The target is the FAD assembly factor SdhE from Hyphomicrobiales.

Target sequence: MTTLDADAVRRRKISFRAWHRGTREMDLIMGRFADAELASLDAAALDSFEALMEQPDPDLYKWVSGEAPVPPDVDAAFLARIRDFHANSGALRG

Starting minibinder sequence: SRRRELRRALRELVRLYDEADRNDIEAYRGEIYRTEDRILDLLSPNPWEEAMKILDLFSDPEVRRGMSPEEIEREIESFLRRIMGQ

All structures and binding changes described here are computational predictions, not experimental observations.

## Round 1: E36Q + D37E

E36Q + D37E is predicted to bind much more weakly than the starting design, which remains the parent sequence. On binder helix 2, E36 forms a salt bridge with target R17, and D37 with target K13 and R17. The variant has no reliable pose. Removing one charge while moving the other outward may spoil this pairing.

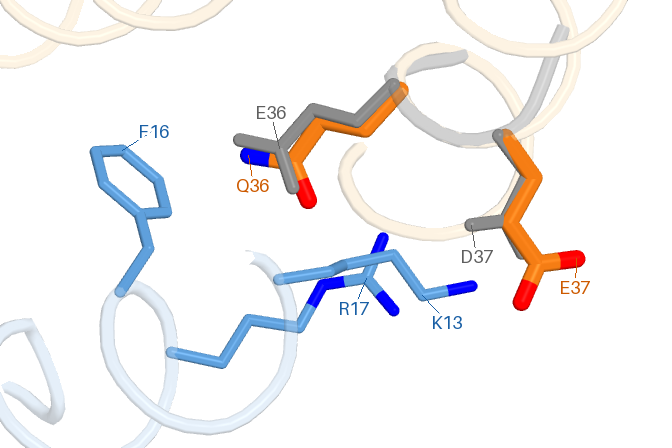
E36Q + D37E overlaid on the parent's pose, with old side chains gray, new ones orange, and target K13, F16 and R17 blue. In every panel, a dashed line is a polar contact in that particular model; the text goes by what most predictions agree on, which may be fewer bonds.

## Round 2: E49W

With E49W, predicted affinity falls sharply. E49, on binder helix 3, makes a salt bridge with target R12, and the variant cannot be placed with confidence. Tryptophan is bulky and neutral, so it probably cannot replace that charge pair.

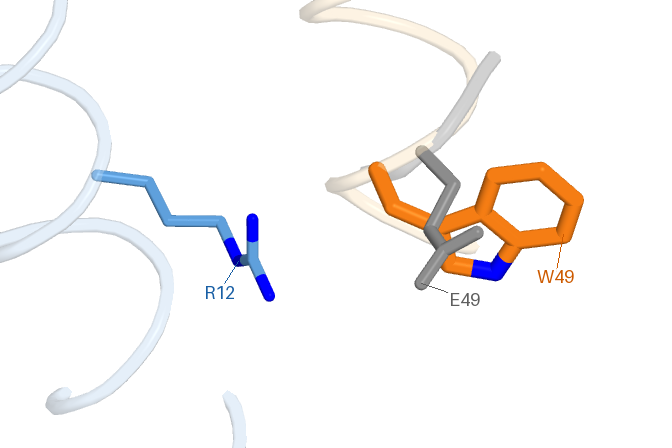
E49W beside target R12.

## Round 3: L40A + E49K

L40A + E49K scores far below the parent sequence, with no dependable binding mode. Alanine shortens the helix 2 side chain that rests against target K13, while lysine puts a positive charge where target R12 had an acidic partner. Either could explain the drop.

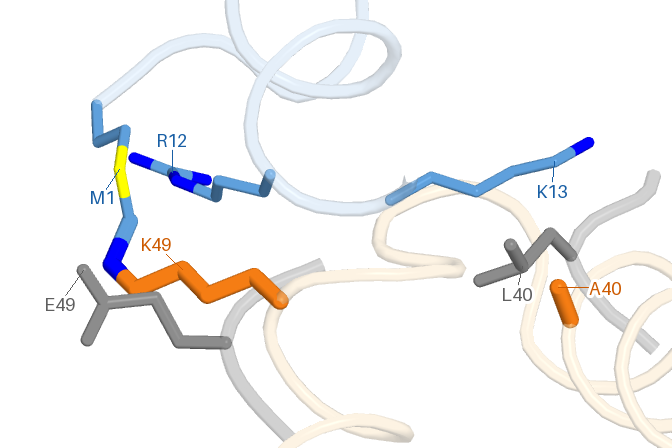
L40A + E49K with target M1, R12 and K13.

## Round 4: I25V + Y33E

The predicted effect of I25V + Y33E is strongly negative, and the pose is uncertain. On binder helix 2, I25 only grazes target R21 and G22. Binder Y33 lies against target R17, M53 and E54 and hydrogen-bonds to R21, to the backbone of M53 and, through its own backbone, to R17. Losing the ring seems the likelier cause, though the substitutions are not separated here.

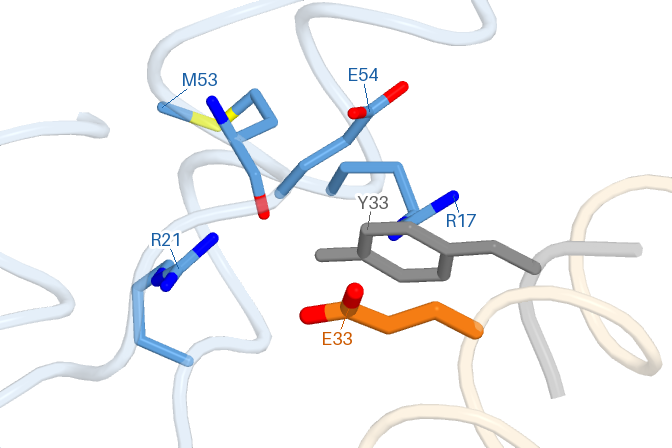
Y33E among target R17, R21, M53 and E54.

## Round 5: M52F

M52F is predicted to bind more tightly and becomes the parent sequence. Methionine at this helix 3 position hardly reaches target R12, whereas phenylalanine packs against target R12, K13 and F16. Arginine and lysine have hydrocarbon stems beneath their charged tips, and together with F16 these plausibly make a good seat for an aromatic ring.

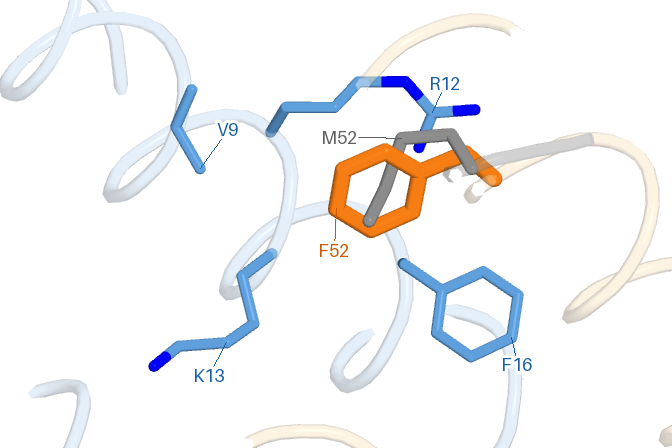
M52F with target V9, R12, K13 and F16.

## Round 6: Y33D

Y33D is a far poorer predicted binder, and no convincing complex emerges. This single substitution isolates binder position 33. Aspartate is probably too short to cover target R17, M53 and E54 as tyrosine does, and its charge may repel E54.

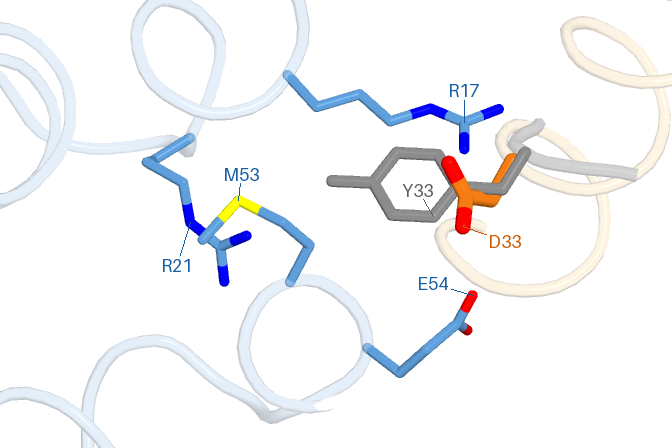
Y33D overlaid on the parent's pose, with target R17, R21, M53 and E54.

## Round 7: E26I + L55D

E26I + L55D makes predicted affinity fall steeply. On binder helix 2, I26 keeps the contact with target P56 and adds P58, but loses the hydrogen bond to the backbone of target D57. On helix 3, D55 still meets target F16, though a carboxylate probably suits that ring less well than leucine. Binder R29 gains a hydrogen bond to the backbone of target Q55, evidently too little to compensate.

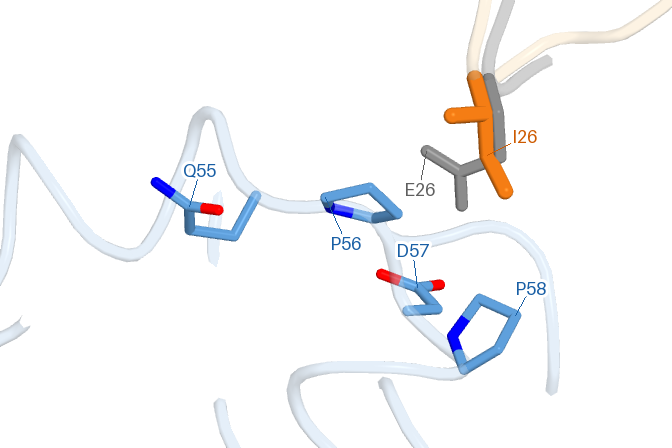
E26I beside target Q55, P56, D57 and P58.

## Round 8: E26D + E36Q

E26D + E36Q scores above the parent sequence, and both substitutions are carried forward. Binder D26 keeps glutamate's contacts, lying against target P56 and bonding to the backbone of D57 despite their like charges. Binder Q36 replaces the salt bridge to target R17 with a hydrogen bond, and binder D56 gains contact with target F16.

These contacts do not clearly explain the gain. Since E36Q is tolerated here, however, suspicion for round 1 shifts toward D37E.

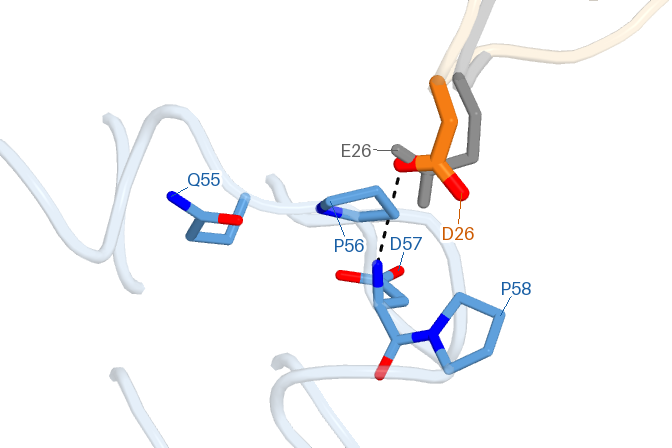
E26D beside target Q55, P56, D57 and P58.

## Round 9: Y33M + E49D

Y33M + E49D is predicted to bind much more weakly. Binder M33 preserves the packing and its backbone bond to target R17, but loses the hydrogen bonds to target R21 and M53. Binder D49 still pairs with target R12, while binder D56 leaves target F16. The missing hydrogen bonds are a plausible cause, although the shorter acid may contribute.

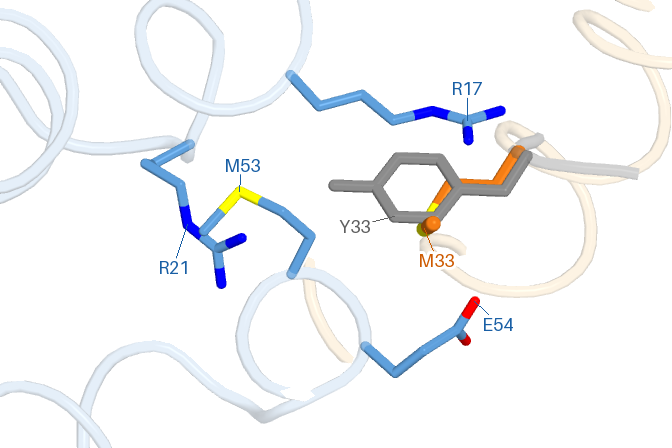
Y33M among target R17, R21, M53 and E54.

## Round 10: R29I + D37G

For R29I + D37G, the predicted effect is strongly negative, with no trustworthy pose. R29, on binder helix 2, forms a salt bridge with target D57, lies against target R21 and bonds to its backbone. Isoleucine cannot supply those polar contacts. Glycine removes the acid serving target K13 and R17 and may also loosen the helix.

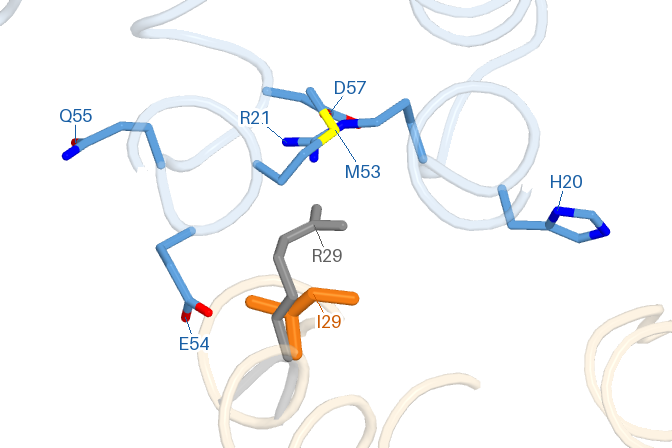
R29I overlaid on the parent's pose, with target residues including R21, Q55 and D57.

## Round 11: D26G + Y33F

D26G + Y33F scores far below the parent sequence. Binder G26 makes no lasting contact. Binder F33 packs as tyrosine does but, lacking the hydroxyl, loses the hydrogen bonds to target R21 and M53. Binder D56 also loses contact with target F16, and binder S59 its bond to target H20. As in round 9, packing alone may be insufficient at position 33, but a second substitution again clouds the inference.

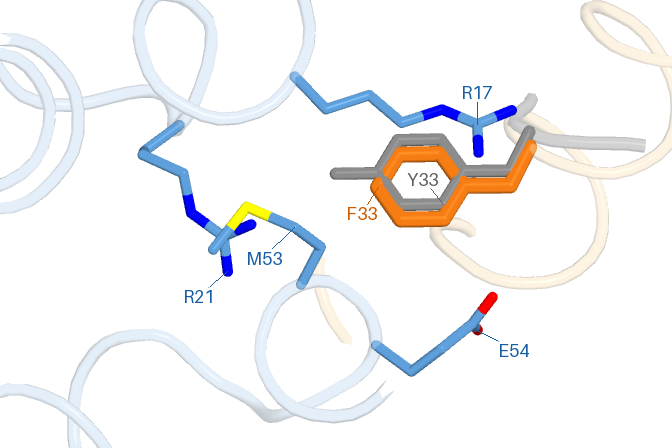
Y33F among target R17, R21, M53 and E54.

## Round 12: R29E + L40Y

R29E + L40Y gives a much poorer predicted binder whose placement is unresolved. Reversing the charge at binder position 29 would turn attraction to target D57 into repulsion. Tyrosine may also be too large for the spot where binder L40 meets target K13.

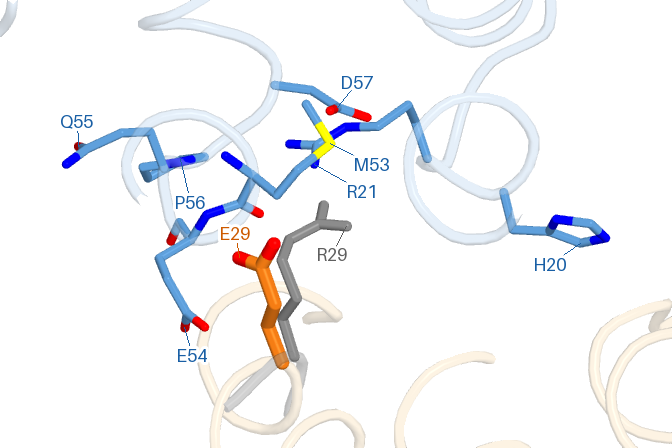
R29E overlaid on the parent's pose, with target residues including R21, E54 and D57.

## Round 13: P45F + P47S

With P45F + P47S, predicted affinity rises, and both join the parent sequence. Neither proline, early in binder helix 3, touches the target consistently. F45 now rests on target D5 and V9, while binder S47 makes no persistent contact. Binder R29 loses its bond to the backbone of target R21, and binder D56 its contact with target F16.

The new ring plausibly extends the interface along the target's helix. Removing prolines could also alter the binder's backbone, so the credit belongs to the pair.

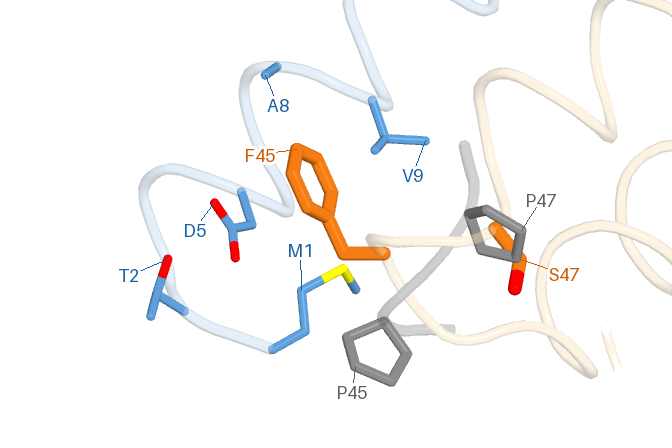
P45F + P47S with target M1, T2, D5, A8 and V9.

## Round 14: Y33D + Q36Y

Y33D + Q36Y is predicted to bind far more weakly and yields no reliable complex. Y33D was already very costly alone in round 6. Replacing binder Q36, a hydrogen-bond partner of target R17, with tyrosine does not rescue it, and the effect of Q36Y itself remains unknown.

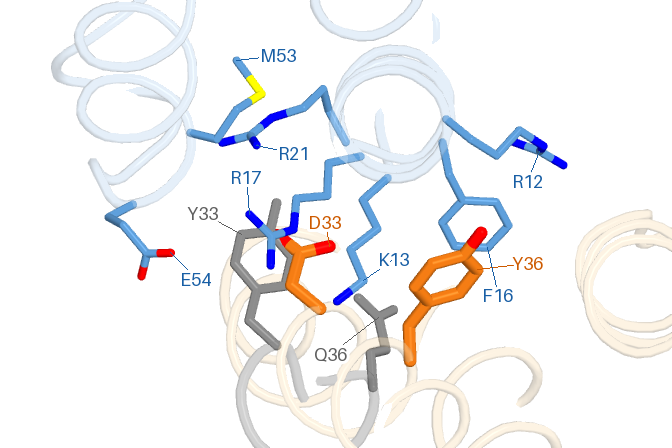
Y33D + Q36Y with target residues including F16, R17, R21 and M53.

## Round 15: I25E + D26Y

After I25E + D26Y, predicted affinity falls a long way. Binder E25 only brushes target R21. Binder Y26 spreads over target P56, D57 and P58 but gives up the hydrogen bond to the D57 backbone, while binder R29 gains contacts with target E54 and Q55. As in round 7, added packing may be a poor trade for that bond, though I25E could share the blame.

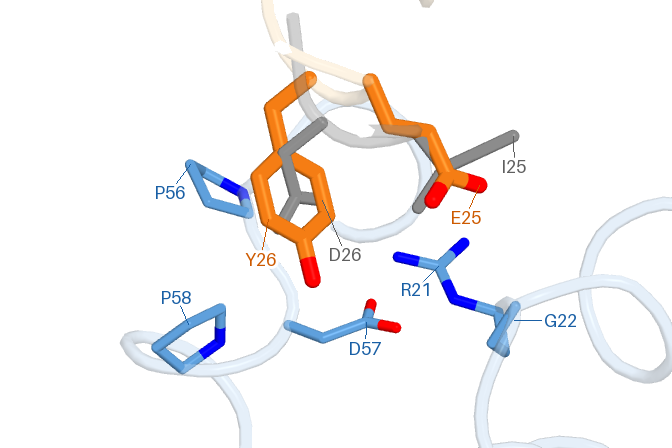
I25E + D26Y with target R21, G22, P56, D57 and P58.

## Round 16: D26R + R29A

D26R + R29A scores far below the parent sequence, and its pose is in doubt. Both original side chains engage target D57: binder D26 at its backbone and binder R29 at its charge. An arginine at position 26 might seem to suit this acid, but it apparently cannot replace that arrangement.

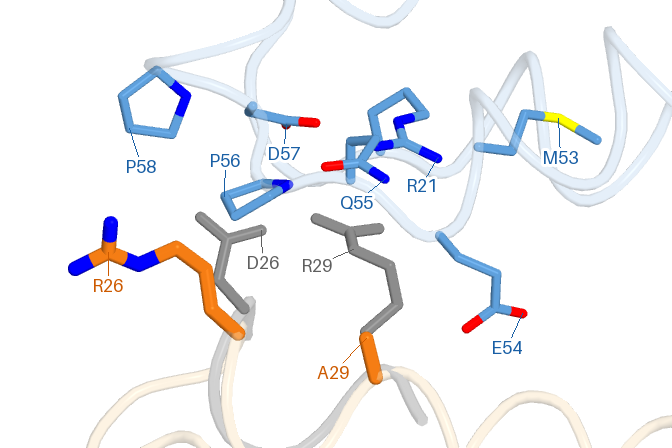
D26R + R29A with target residues including R21, P56 and D57.

## Round 17: D56F

The predicted effect of D56F is negative. On binder helix 3, aspartate hydrogen-bonds to target H20, whereas phenylalanine lies against target F16 and H20. Binder R29 also regains contacts with target R21. The polar bond may be worth more than this extra packing.

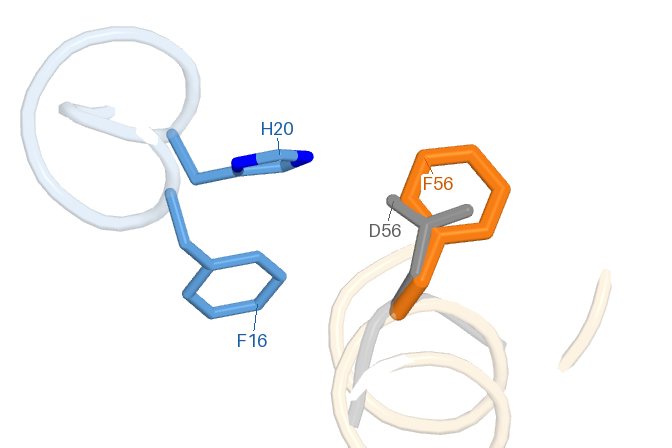
D56F beside target F16 and H20.

## Round 18: I25T

I25T is a poorer predicted binder. Threonine loses isoleucine's faint contact with target R21 and G22, and binder R29 picks up contact with target E54. These small changes do not readily explain the result.

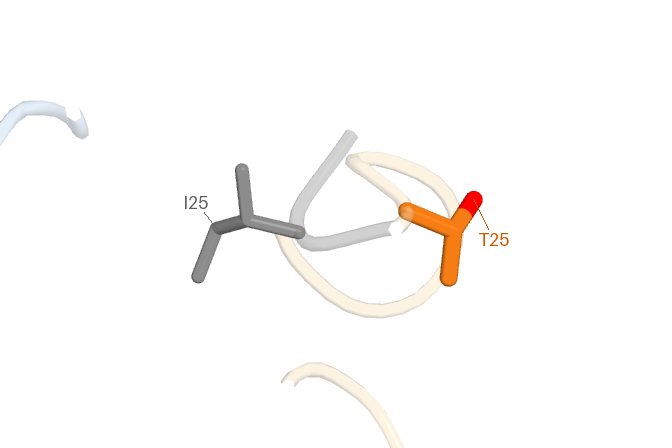
I25T with the parent binder overlaid on the new pose and no target residue near enough to draw.

## Round 19: D26E + Q36L

D26E + Q36L is predicted to bind much more weakly. Binder E26 keeps aspartate's contacts, while L36 trades the hydrogen bond to target R17 for packing against target F16. Binder Y33 loses its backbone bond to target R17, and binder R34 its salt bridge with target E54, although binder R29, W48 and S59 gain contacts. Disruption around R17 is a plausible cause, but reversing E26D may also matter.

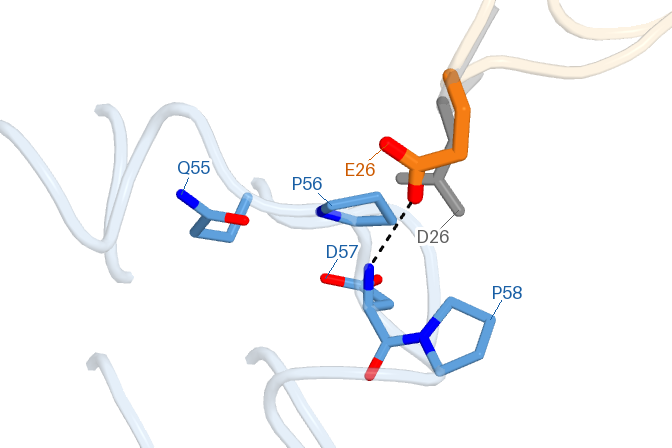
D26E beside target Q55, P56, D57 and P58.

## The final design

The best design is the parent sequence from round 13, carrying E26D + E36Q + P45F + P47S + M52F. It scores far above the starting design, and its interface is modelled with confidence.

Final sequence: SRRRELRRALRELVRLYDEADRNDIDAYRGEIYRTQDRILDLLSFNSWEEAFKILDLFSDPEVRRGMSPEEIEREIESFLRRIMGQ

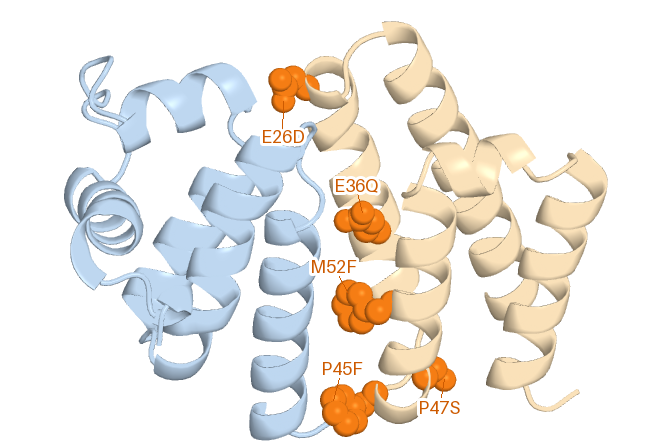
The final complex, with the target pale blue, the binder pale orange and side chains that differ from the start as orange spheres.

## What SdhE wants from a binder

On binder helix 2, the predictions favor tyrosine at 33, which combines packing against target R17, M53 and E54 with hydrogen bonds to R21 and M53. Around it they favor aspartate at 26 and arginine at 29 for target D57, glutamine at 36 for target R17, aspartate at 37 for target K13 and R17, and leucine at 40 against K13. These surrounding preferences rest on paired substitutions and are less certain.

On helix 3, the predictions favor aromatic rings along the target's helical surface. The clearest case is binder F52 against target R12, K13 and F16, joined by binder F45 and the untested W48 near target V9. They also favor keeping an acid at 49 for target R12, leucine at 55 for target F16 and aspartate at 56 for target H20.

The predictions argue against replacing binder Y33 or I25, removing or reversing the charges at 29, 37 and 49, and putting an acid at 55. Every variant that trades a hydrogen bond for packing at 26, 36 or 56 scores below its parent. Added bulk fares best where the original side chain makes little or no contact.